# A nanobody against proteasome assembly chaperone 4

The surface that this nanobody covers on Torulaspora proteasome assembly chaperone 4 is mostly helical, with contributions from a strand and loops. It mixes aliphatic side chains with glutamines and charged residues.

Target sequence: MSTRTVSHTVSSPVSSPIELIATLPTDPQSRKIPITVILGFKTVEDEEPMSLASYHYAIPYRDTDQVVSTPLLDTNNDWIRDITRQVATIMCKKFHKPCYVGWSNALGQHTTPDQLFVVKNCIEFINDQLNK

Starting nanobody: QVQLVESGGGLVQAGGSLRLSCAASGRTFSYYAMAWFRQAPGKEREFVAAVDVLDDTDYADSVKGRFTISRDNAKNTVFLQMNSLKPEDTAVYYCAAGSLDVTDYREENMDYWGQGTQVTVSS

Folding the sequences together gives this model.
């Protein structure tokens, strides 16, 4: 199979856990198959359908370290918009692959964790998965 | 708000070395991609080196192999070790900080700037 899907939970001392669902190329050298990641705060109720609050696309610019990105689904929530863009952009630069990143809930009642913490945990997990 | 203060500039003979420092105050330094730029008299400000939030580095072709950027997040300081200096390296060197997701190190993409420190390389 050309892709595989994995999940992970990022534990944070200051927020609800963050769930991460990733679809990755099975060939870590693939430059065309995207990395897709859906993030969201873990909820205690699983009866509500998940809805995408933000979705962002990033792609490497030619053979450079530059990244071109655009929102595919925008949001008025600054933190959700920024973290979605940040994960997509940094992941695309790091792995030199097309990246889709979404945030799966818009609940504003959660304490938001540090943006760098979320980015580093996502990148570390994806890196570990690509090296398996 | 971040304030950046460069130090370590000076006069050095060609072939010599200098180490520039940039101390950051305000918000946590680790949140930013950090870069050095330089501007020679009569020229545009140009990119020299950068280190991102994942500690990955980028260099201008003109300085690769001679300059090394590094950061110390505990001290909120970024360094530029400059070896094998040439007269063409003479410039005012600026420390700059950009958002954690900056990937194109152009002047207009950096949010905060230091005052600059003069490096003069004599023949």
């Amino acid at each position: 199979m050309s892709t595989r899907t994995v999940s992970h939970t990022v534990s944070s001392p200051v927020s609800s856990p963050i769930e991460l669902i990733a679809t990755l190329p099975t060939d870590p050298q693939s430059r065309k198959i995207p990395i897709t990641v859906i993030l969201g705060f873990k909820t205690v109720e699983d009866e509500e359908p998940m809805s995408l609050a933000s979705y962002h696309y990033a792609i490497p610019y030619r053979d450079t370290d530059q990244v071109v990105s655009t929102p595919l689904l925008d949001t008025n929530n600054d933190w959700i918009r920024d973290i979605t863009r940040q994960v997509a952009t940094i992941m695309c630069k790091k792995f030199h692959k097309p990246c889709y990143v979404g945030w799966s809930n818009a609940l504003g009642q959660h304490t938001t964790p540090d943006q760098l913490f979320v980015v580093k945990n996502c990148i570390e997990f994806i890196n570990d998965q690509l090296n398996k | 708000q971040v304030q950046l203060v460069e130090s370590g500039g000076g006069l050095v003979q060609a072939g010599g070395s200098l180490r520039l420092s940039c101390a950051a105050s305000g918000r946590t330094f680790s949140y930013y991609a950090m870069a050095w730029f330089r501007q020679a008299p009569g020229k545009e400000r140009e990119f020299v080196a950068a280190v991102d939030v994942l500690d990955d580095t980028d260099y201008a072709d003109s300085v690769k192999g001679r300059f090394t950027i590094s950061r110390d997040n505990a001290k909120n300081t970024v360094f530029l070790q400059m070896n094998s200096l040439k007269p063409e390296d003479t410039a005012v060197y600026y420390c700059a900080a950009g958002s954690l997701d900056v990937t194109d190190y152009r002047e207009e993409n950096m949010d905060y700037w230091g005052q600059g420190t003069q490096v003069t390389v004599s023949s």

Numbering is sequential along each chain and follows no antibody convention. All structures and effects on binding described here come from computation, not experiment. Each design introduces mutations into the template, meaning the best nanobody so far.

1. Following V to Y at position 53 and D to Q at position 104, the binder is predicted to hold the target far less tightly. In the template, V53 of CDR2 rests against target L116, and D104 of CDR3 hydrogen-bonds to target Q66. The variant cannot be placed reliably, so neither mutation can be singled out. Both are dropped.

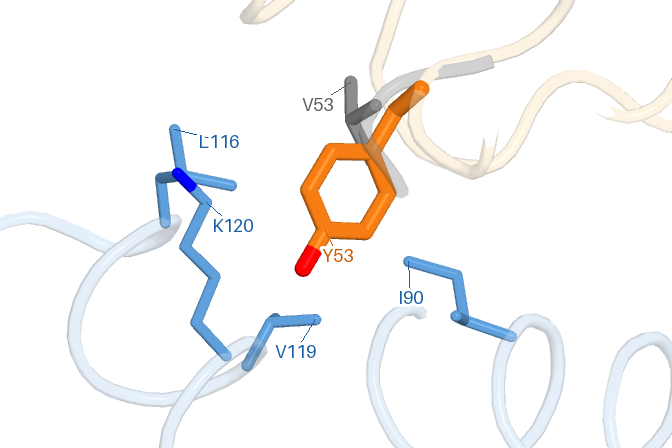
V to Y at position 53, with the old side chain gray, the new one orange, and target I90, L116, V119 and K120 blue. Each close-up shows one of several predicted models, with close polar atoms joined by dashes; the discussion ignores those that don't recur across predictions.

2. For S to N at position 30, we would expect binding on par with the template's. Either small polar side chain only grazes target L116, which suggests that this CDR1 position is peripheral. Serine stays.

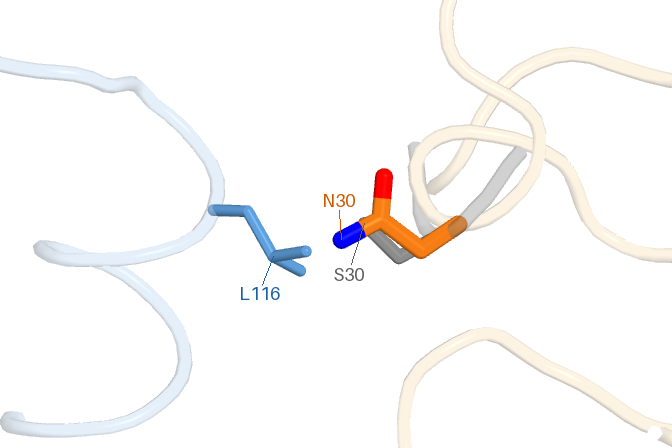
S to N at position 30, beside target L116.

3. When L to F at position 100 enters the binder, predicted affinity rises. Leucine at this CDR3 position lies against target Q86, while phenylalanine also reaches I90, Q115 and L116. The broad ring probably covers this partly hydrophobic patch more fully. Binder D101 and the T103 backbone gain hydrogen bonds to target Q86 and K93, respectively, although some contacts lapse, including the salt bridge from binder D52 to K93. This design becomes the template.

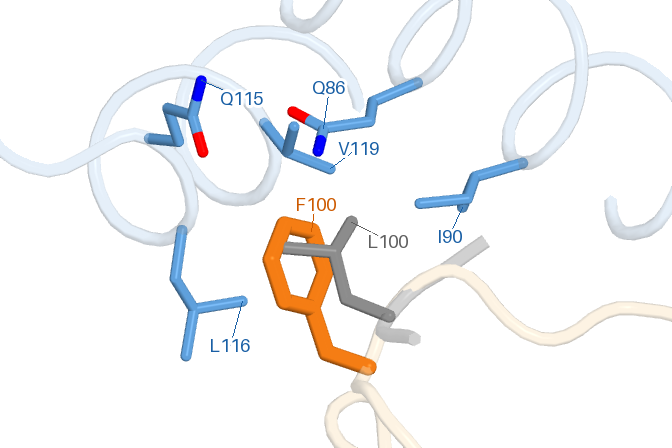
L to F at position 100, among target Q86, I90, Q115, L116 and V119.

4. With Y to M at position 31 and F to N at position 100, the nanobody is expected to bind far less tightly. The pose shifts, and N100 retains only target I90 among the ring's partners. In CDR1, M31 meets target Q86, Q115 and L116, where tyrosine meets D114 and L116. Exchanging a large hydrophobic ring for a small amide at position 100 is a plausible cause, though not an isolated one. The template stands.

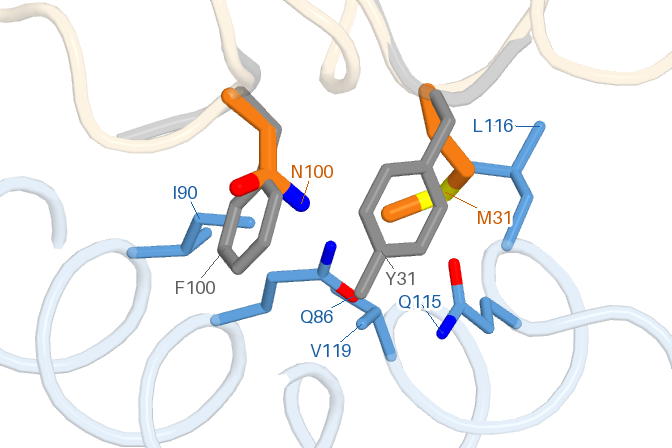
Y to M at position 31 and F to N at position 100, with the old binder laid onto the new pose near target Q86, I90, Q115 and L116.

5. According to the prediction, D to P at position 56 makes the binder much worse at holding the target. The CDR2 aspartate forms a salt bridge with target K94. Proline removes the charge and may distort the loop, but no dependable pose emerges to show which matters. Aspartate stays.

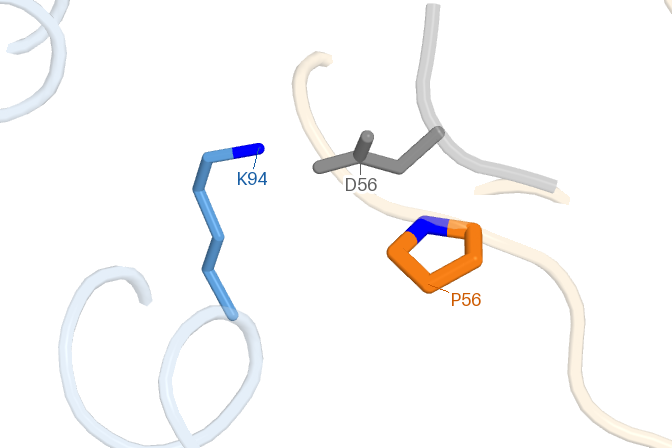
D to P at position 56, near target K94.

6. The variant with D to E at position 56 looks, in the model, like a worse binder than the template. The salt bridge to target K94 survives, so the contacts do not explain the loss. The longer side chain may simply fit less comfortably, and it is not kept.

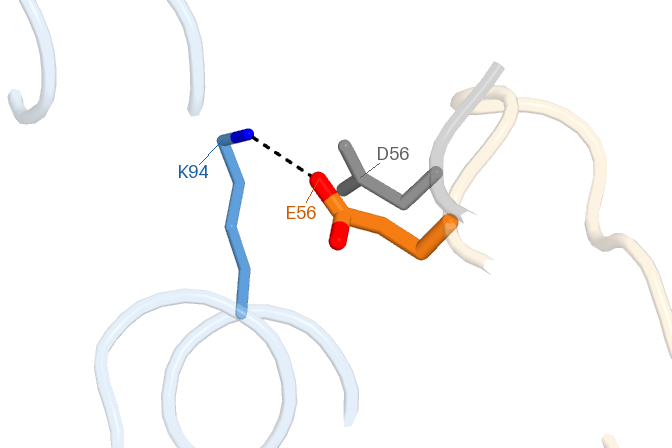
D to E at position 56, near target K94.

7. Following Y to R at position 31 and D to G at position 58, the binder is predicted to hold the target about as tightly as the template does. R31 turns tyrosine's contact with target D114 into a salt bridge and still touches L116. In CDR2, G58 gives up a salt bridge to target K93 but also removes a negative charge close to target D65. The backbone hydrogen bond from binder T103 to K93 is lost too. Gains and losses may cancel, and the template is unchanged.

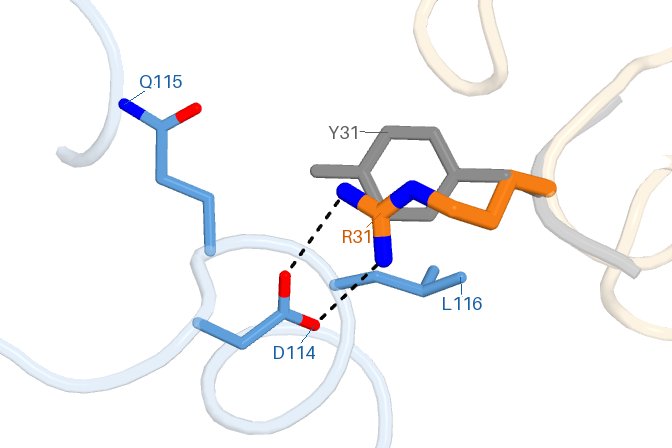
Y to R at position 31, with target D114, Q115 and L116.

8. For F to L at position 100 with Y to R at position 105, we would expect much weaker binding. In a shifted pose, L100 leaves the phenylalanine's patch and only brushes target V67 and S69. R105 makes a backbone hydrogen bond with target Q66, replacing tyrosine's faint contact with K93. The loss agrees with the preference for phenylalanine in design 3, though arginine may contribute. Neither mutation is kept.

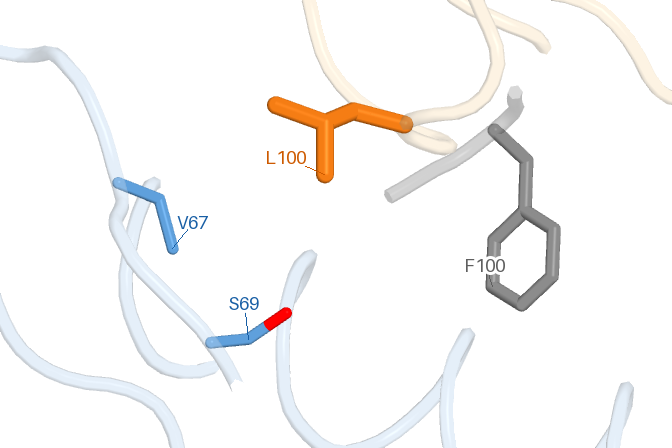
F to L at position 100, with the old binder laid onto the new pose near target V67 and S69.

9. When L to F at position 54 and T to V at position 103 are introduced, computed affinity rises. In CDR2, F54 keeps leucine's contact with target K120 and adds I90 and I123. In CDR3, V103 keeps threonine's contacts with target T89 and K93, including the backbone hydrogen bond, and adds I90. Both bring more nonpolar surface to the target's helical isoleucines, so either may account for the gain. The pair joins the template.

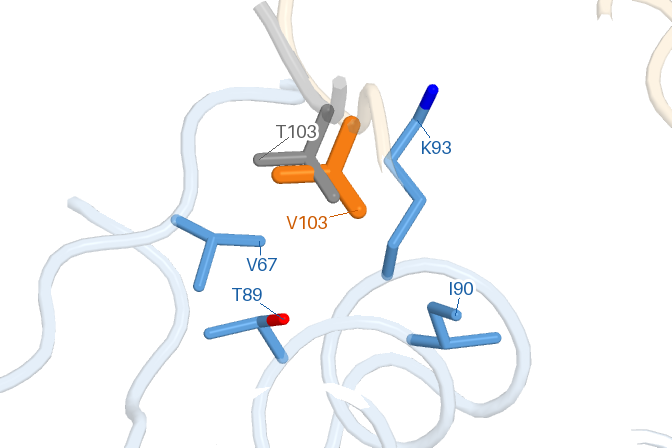
T to V at position 103, among target V67, T89, I90 and K93.

10. With V to A at position 53, the nanobody is expected to bind less tightly. Valine leans on target K120, whereas alanine scarcely reaches K120 or L116. Binder F54 gains contacts, but D56 loses its salt bridge to target K94 and V103 its backbone hydrogen bond to target K93. Valine's bulk may help position the loop, and it stays.

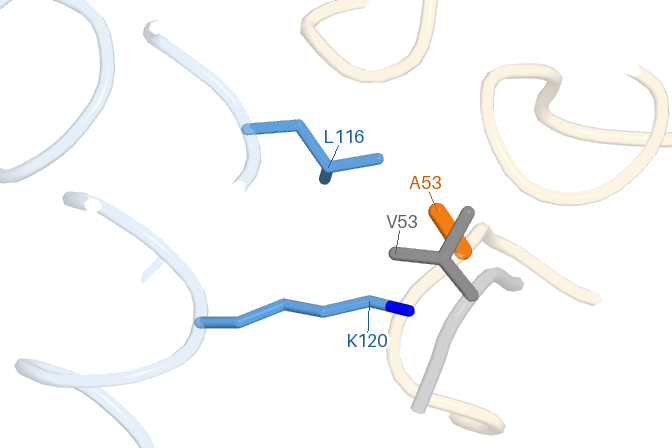
V to A at position 53, with target L116 and K120.

11. According to the prediction, T to G at position 28 and E to P at position 107 leave the binder about as good at holding the target. Neither the CDR1 site nor the CDR3 site has a lasting target contact before or after, which probably explains the tolerance. The template is unchanged.

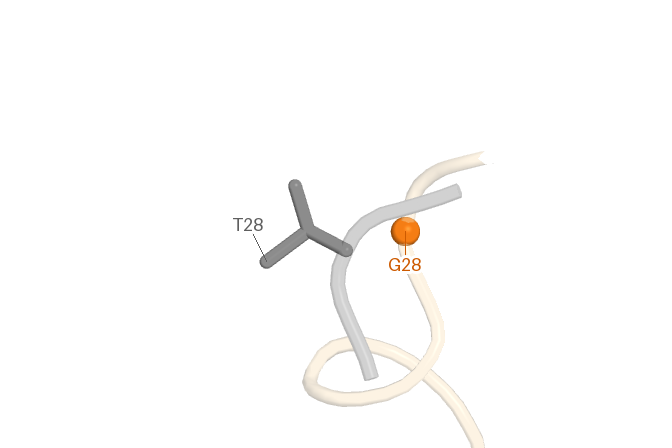
T to G at position 28, with no target residue close enough to draw.

12. The variant with D to F at position 58 and D to N at position 101 looks like a far worse binder in the model. F58 still lies against target K93 but cannot form aspartate's salt bridge. N101 still touches target Q86 but loses both the hydrogen bond to it and the salt bridge to target R85. Shape alone seems unable to replace charge at one or both sites. Both mutations are dropped.

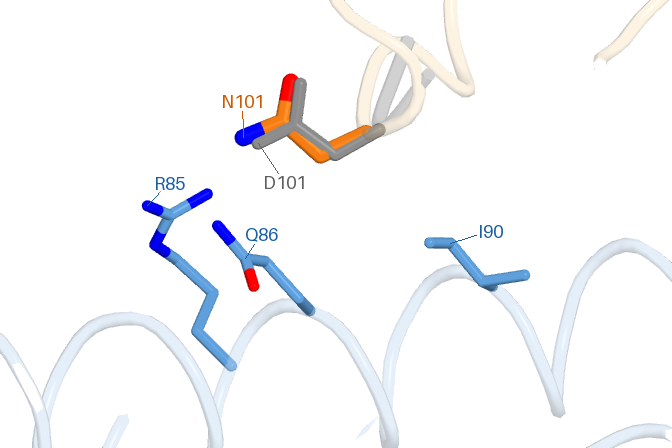
D to N at position 101, with target R85, Q86 and I90.

13. Following A to N at position 33 and D to E at position 58, the binder is predicted to hold the target more tightly. Position 33, in CDR1, makes no persistent target contact in either form. E58, like aspartate, pairs with target K93 and lies near the like charge of target D65. These unchanged contacts do not explain the gain, which may be indirect: target K94 acquires a salt bridge with binder D52 and a contact with binder F54. Both mutations enter the template.

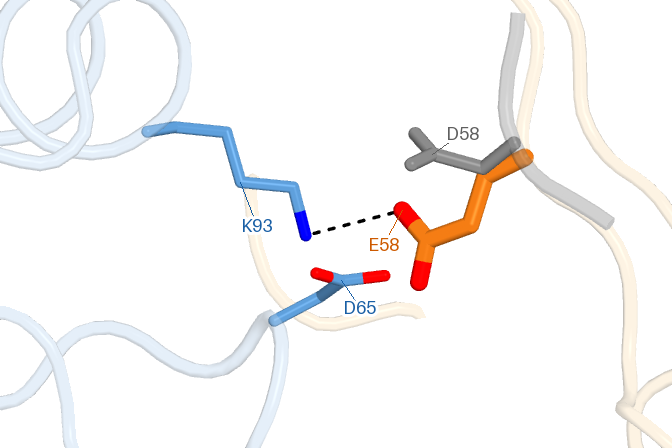
D to E at position 58, with target D65 and K93.

14. For F to V at position 100 with D to S at position 101, we would expect binding far weaker than the template's. V100 retains target L116 and V119 but no longer reaches Q86, I90 or Q115. S101 touches target Q86 without aspartate's hydrogen bond or its salt bridge to R85. Reduced packing and lost charge are both likely costs. The template stands.

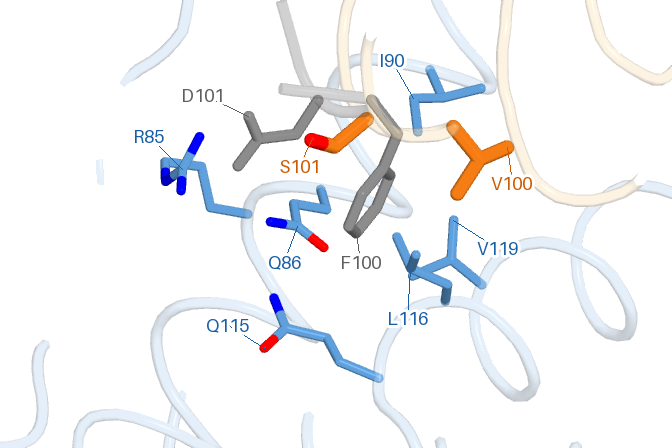
F to V at position 100 and D to S at position 101, with target R85, Q86, I90, Q115, L116 and V119.

15. When F to L at position 54 and F to I at position 100 are introduced, predicted affinity falls sharply. L54 keeps target K120 and I123 but loses I90 and K94, while I100 keeps only target Q86 and I90. The smaller aliphatic side chains apparently cannot span the surface as the rings do together. Both phenylalanines stay.

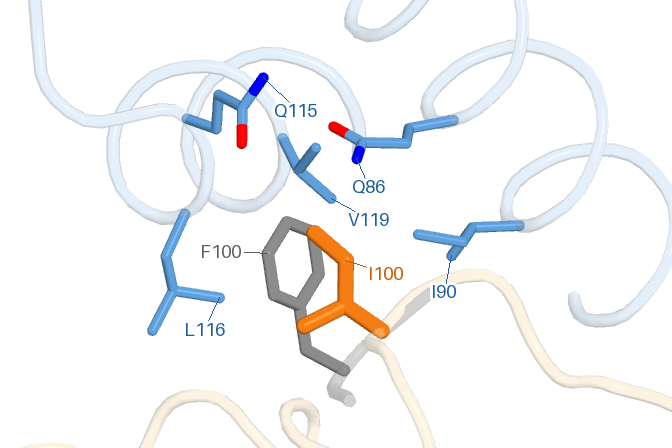
F to I at position 100, among target Q86, I90, Q115, L116 and V119.

16. With F to I at position 100 alone, the nanobody is expected to bind far less tightly. Isoleucine reaches target Q86, I90, L116 and V119 but misses Q115. Binder D101 also loses its hydrogen bond to Q86, and binder V103 its contact with I90. Hydrophobicity is apparently not enough here, and the flat ring may also help seat its neighbours. The mutation is dropped.

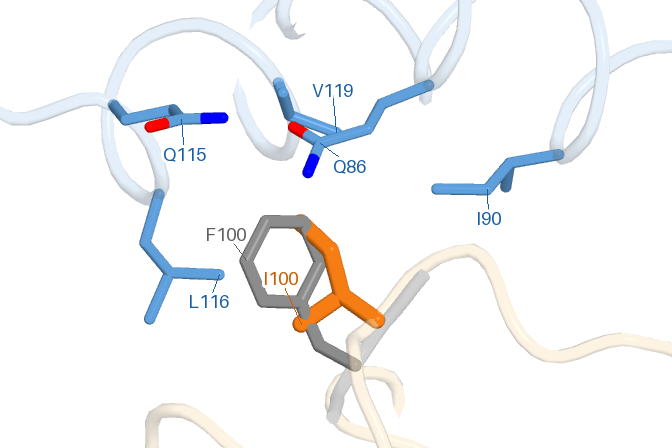
F to I at position 100 as a single mutation, with target Q86, I90, Q115, L116 and V119.

17. According to the prediction, Y to W at position 31 and V to W at position 103 make the binder much worse at holding the target. W31 adds target D114 to tyrosine's contact with L116. W103 keeps target I90 and K93 but loses V67, T89 and the backbone hydrogen bond to K93. The indole may be too bulky for valine's site, although the two effects are not separated. Neither is kept.

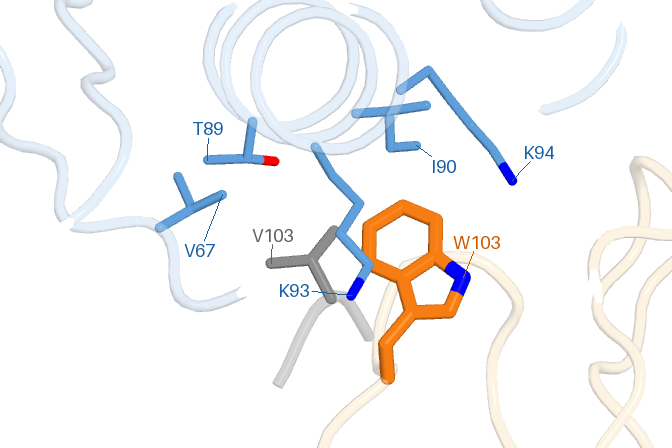
V to W at position 103, with target V67, T89, I90, K93 and K94.

The best nanobody overall is design 13, which has a confidently modelled interface and is predicted to bind far better than the start. It carries A to N at position 33, L to F at positions 54 and 100, D to E at position 58, and T to V at position 103.

Final nanobody: QVQLVESGGGLVQAGGSLRLSCAASGRTFSYYNMAWFRQAPGKEREFVAAVDVFDDTEYADSVKGRFTISRDNAKNTVFLQMNSLKPEDTAVYYCAAGSFDVVDYREENMDYWGQGTQVTVSS

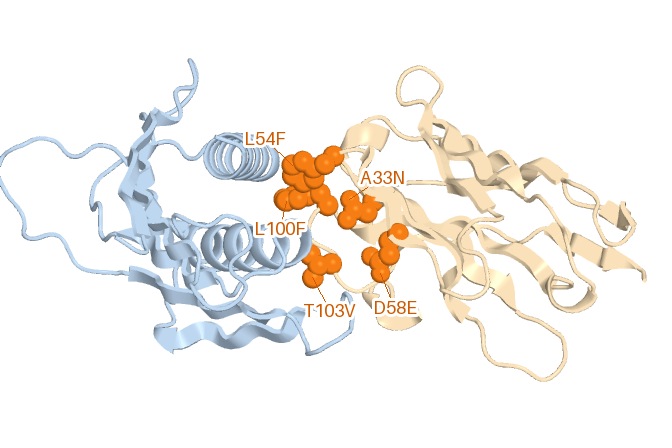
The final complex, with the target pale blue, the binder pale orange, and side chains that differ from the start as orange spheres.

Against this target, the predictions favor hydrophobic packing around target I90, flanked by acidic binder residues. The clearest preference is for phenylalanine at binder position 100, spanning target Q86, I90, Q115, L116 and V119. Binder F54 and V103, favored as a pair, extend the packing, and valine suits position 53. Among the binder's acids, D101 meets target R85, E58 meets K93, and D52 and D56 meet K94.

The predictions disfavor smaller, nonaromatic residues at position 100, alanine at 53, and proline or even glutamate at 56. Removing the charge at 101 or placing tryptophan at 103 also looks risky, though that evidence comes only from paired mutations.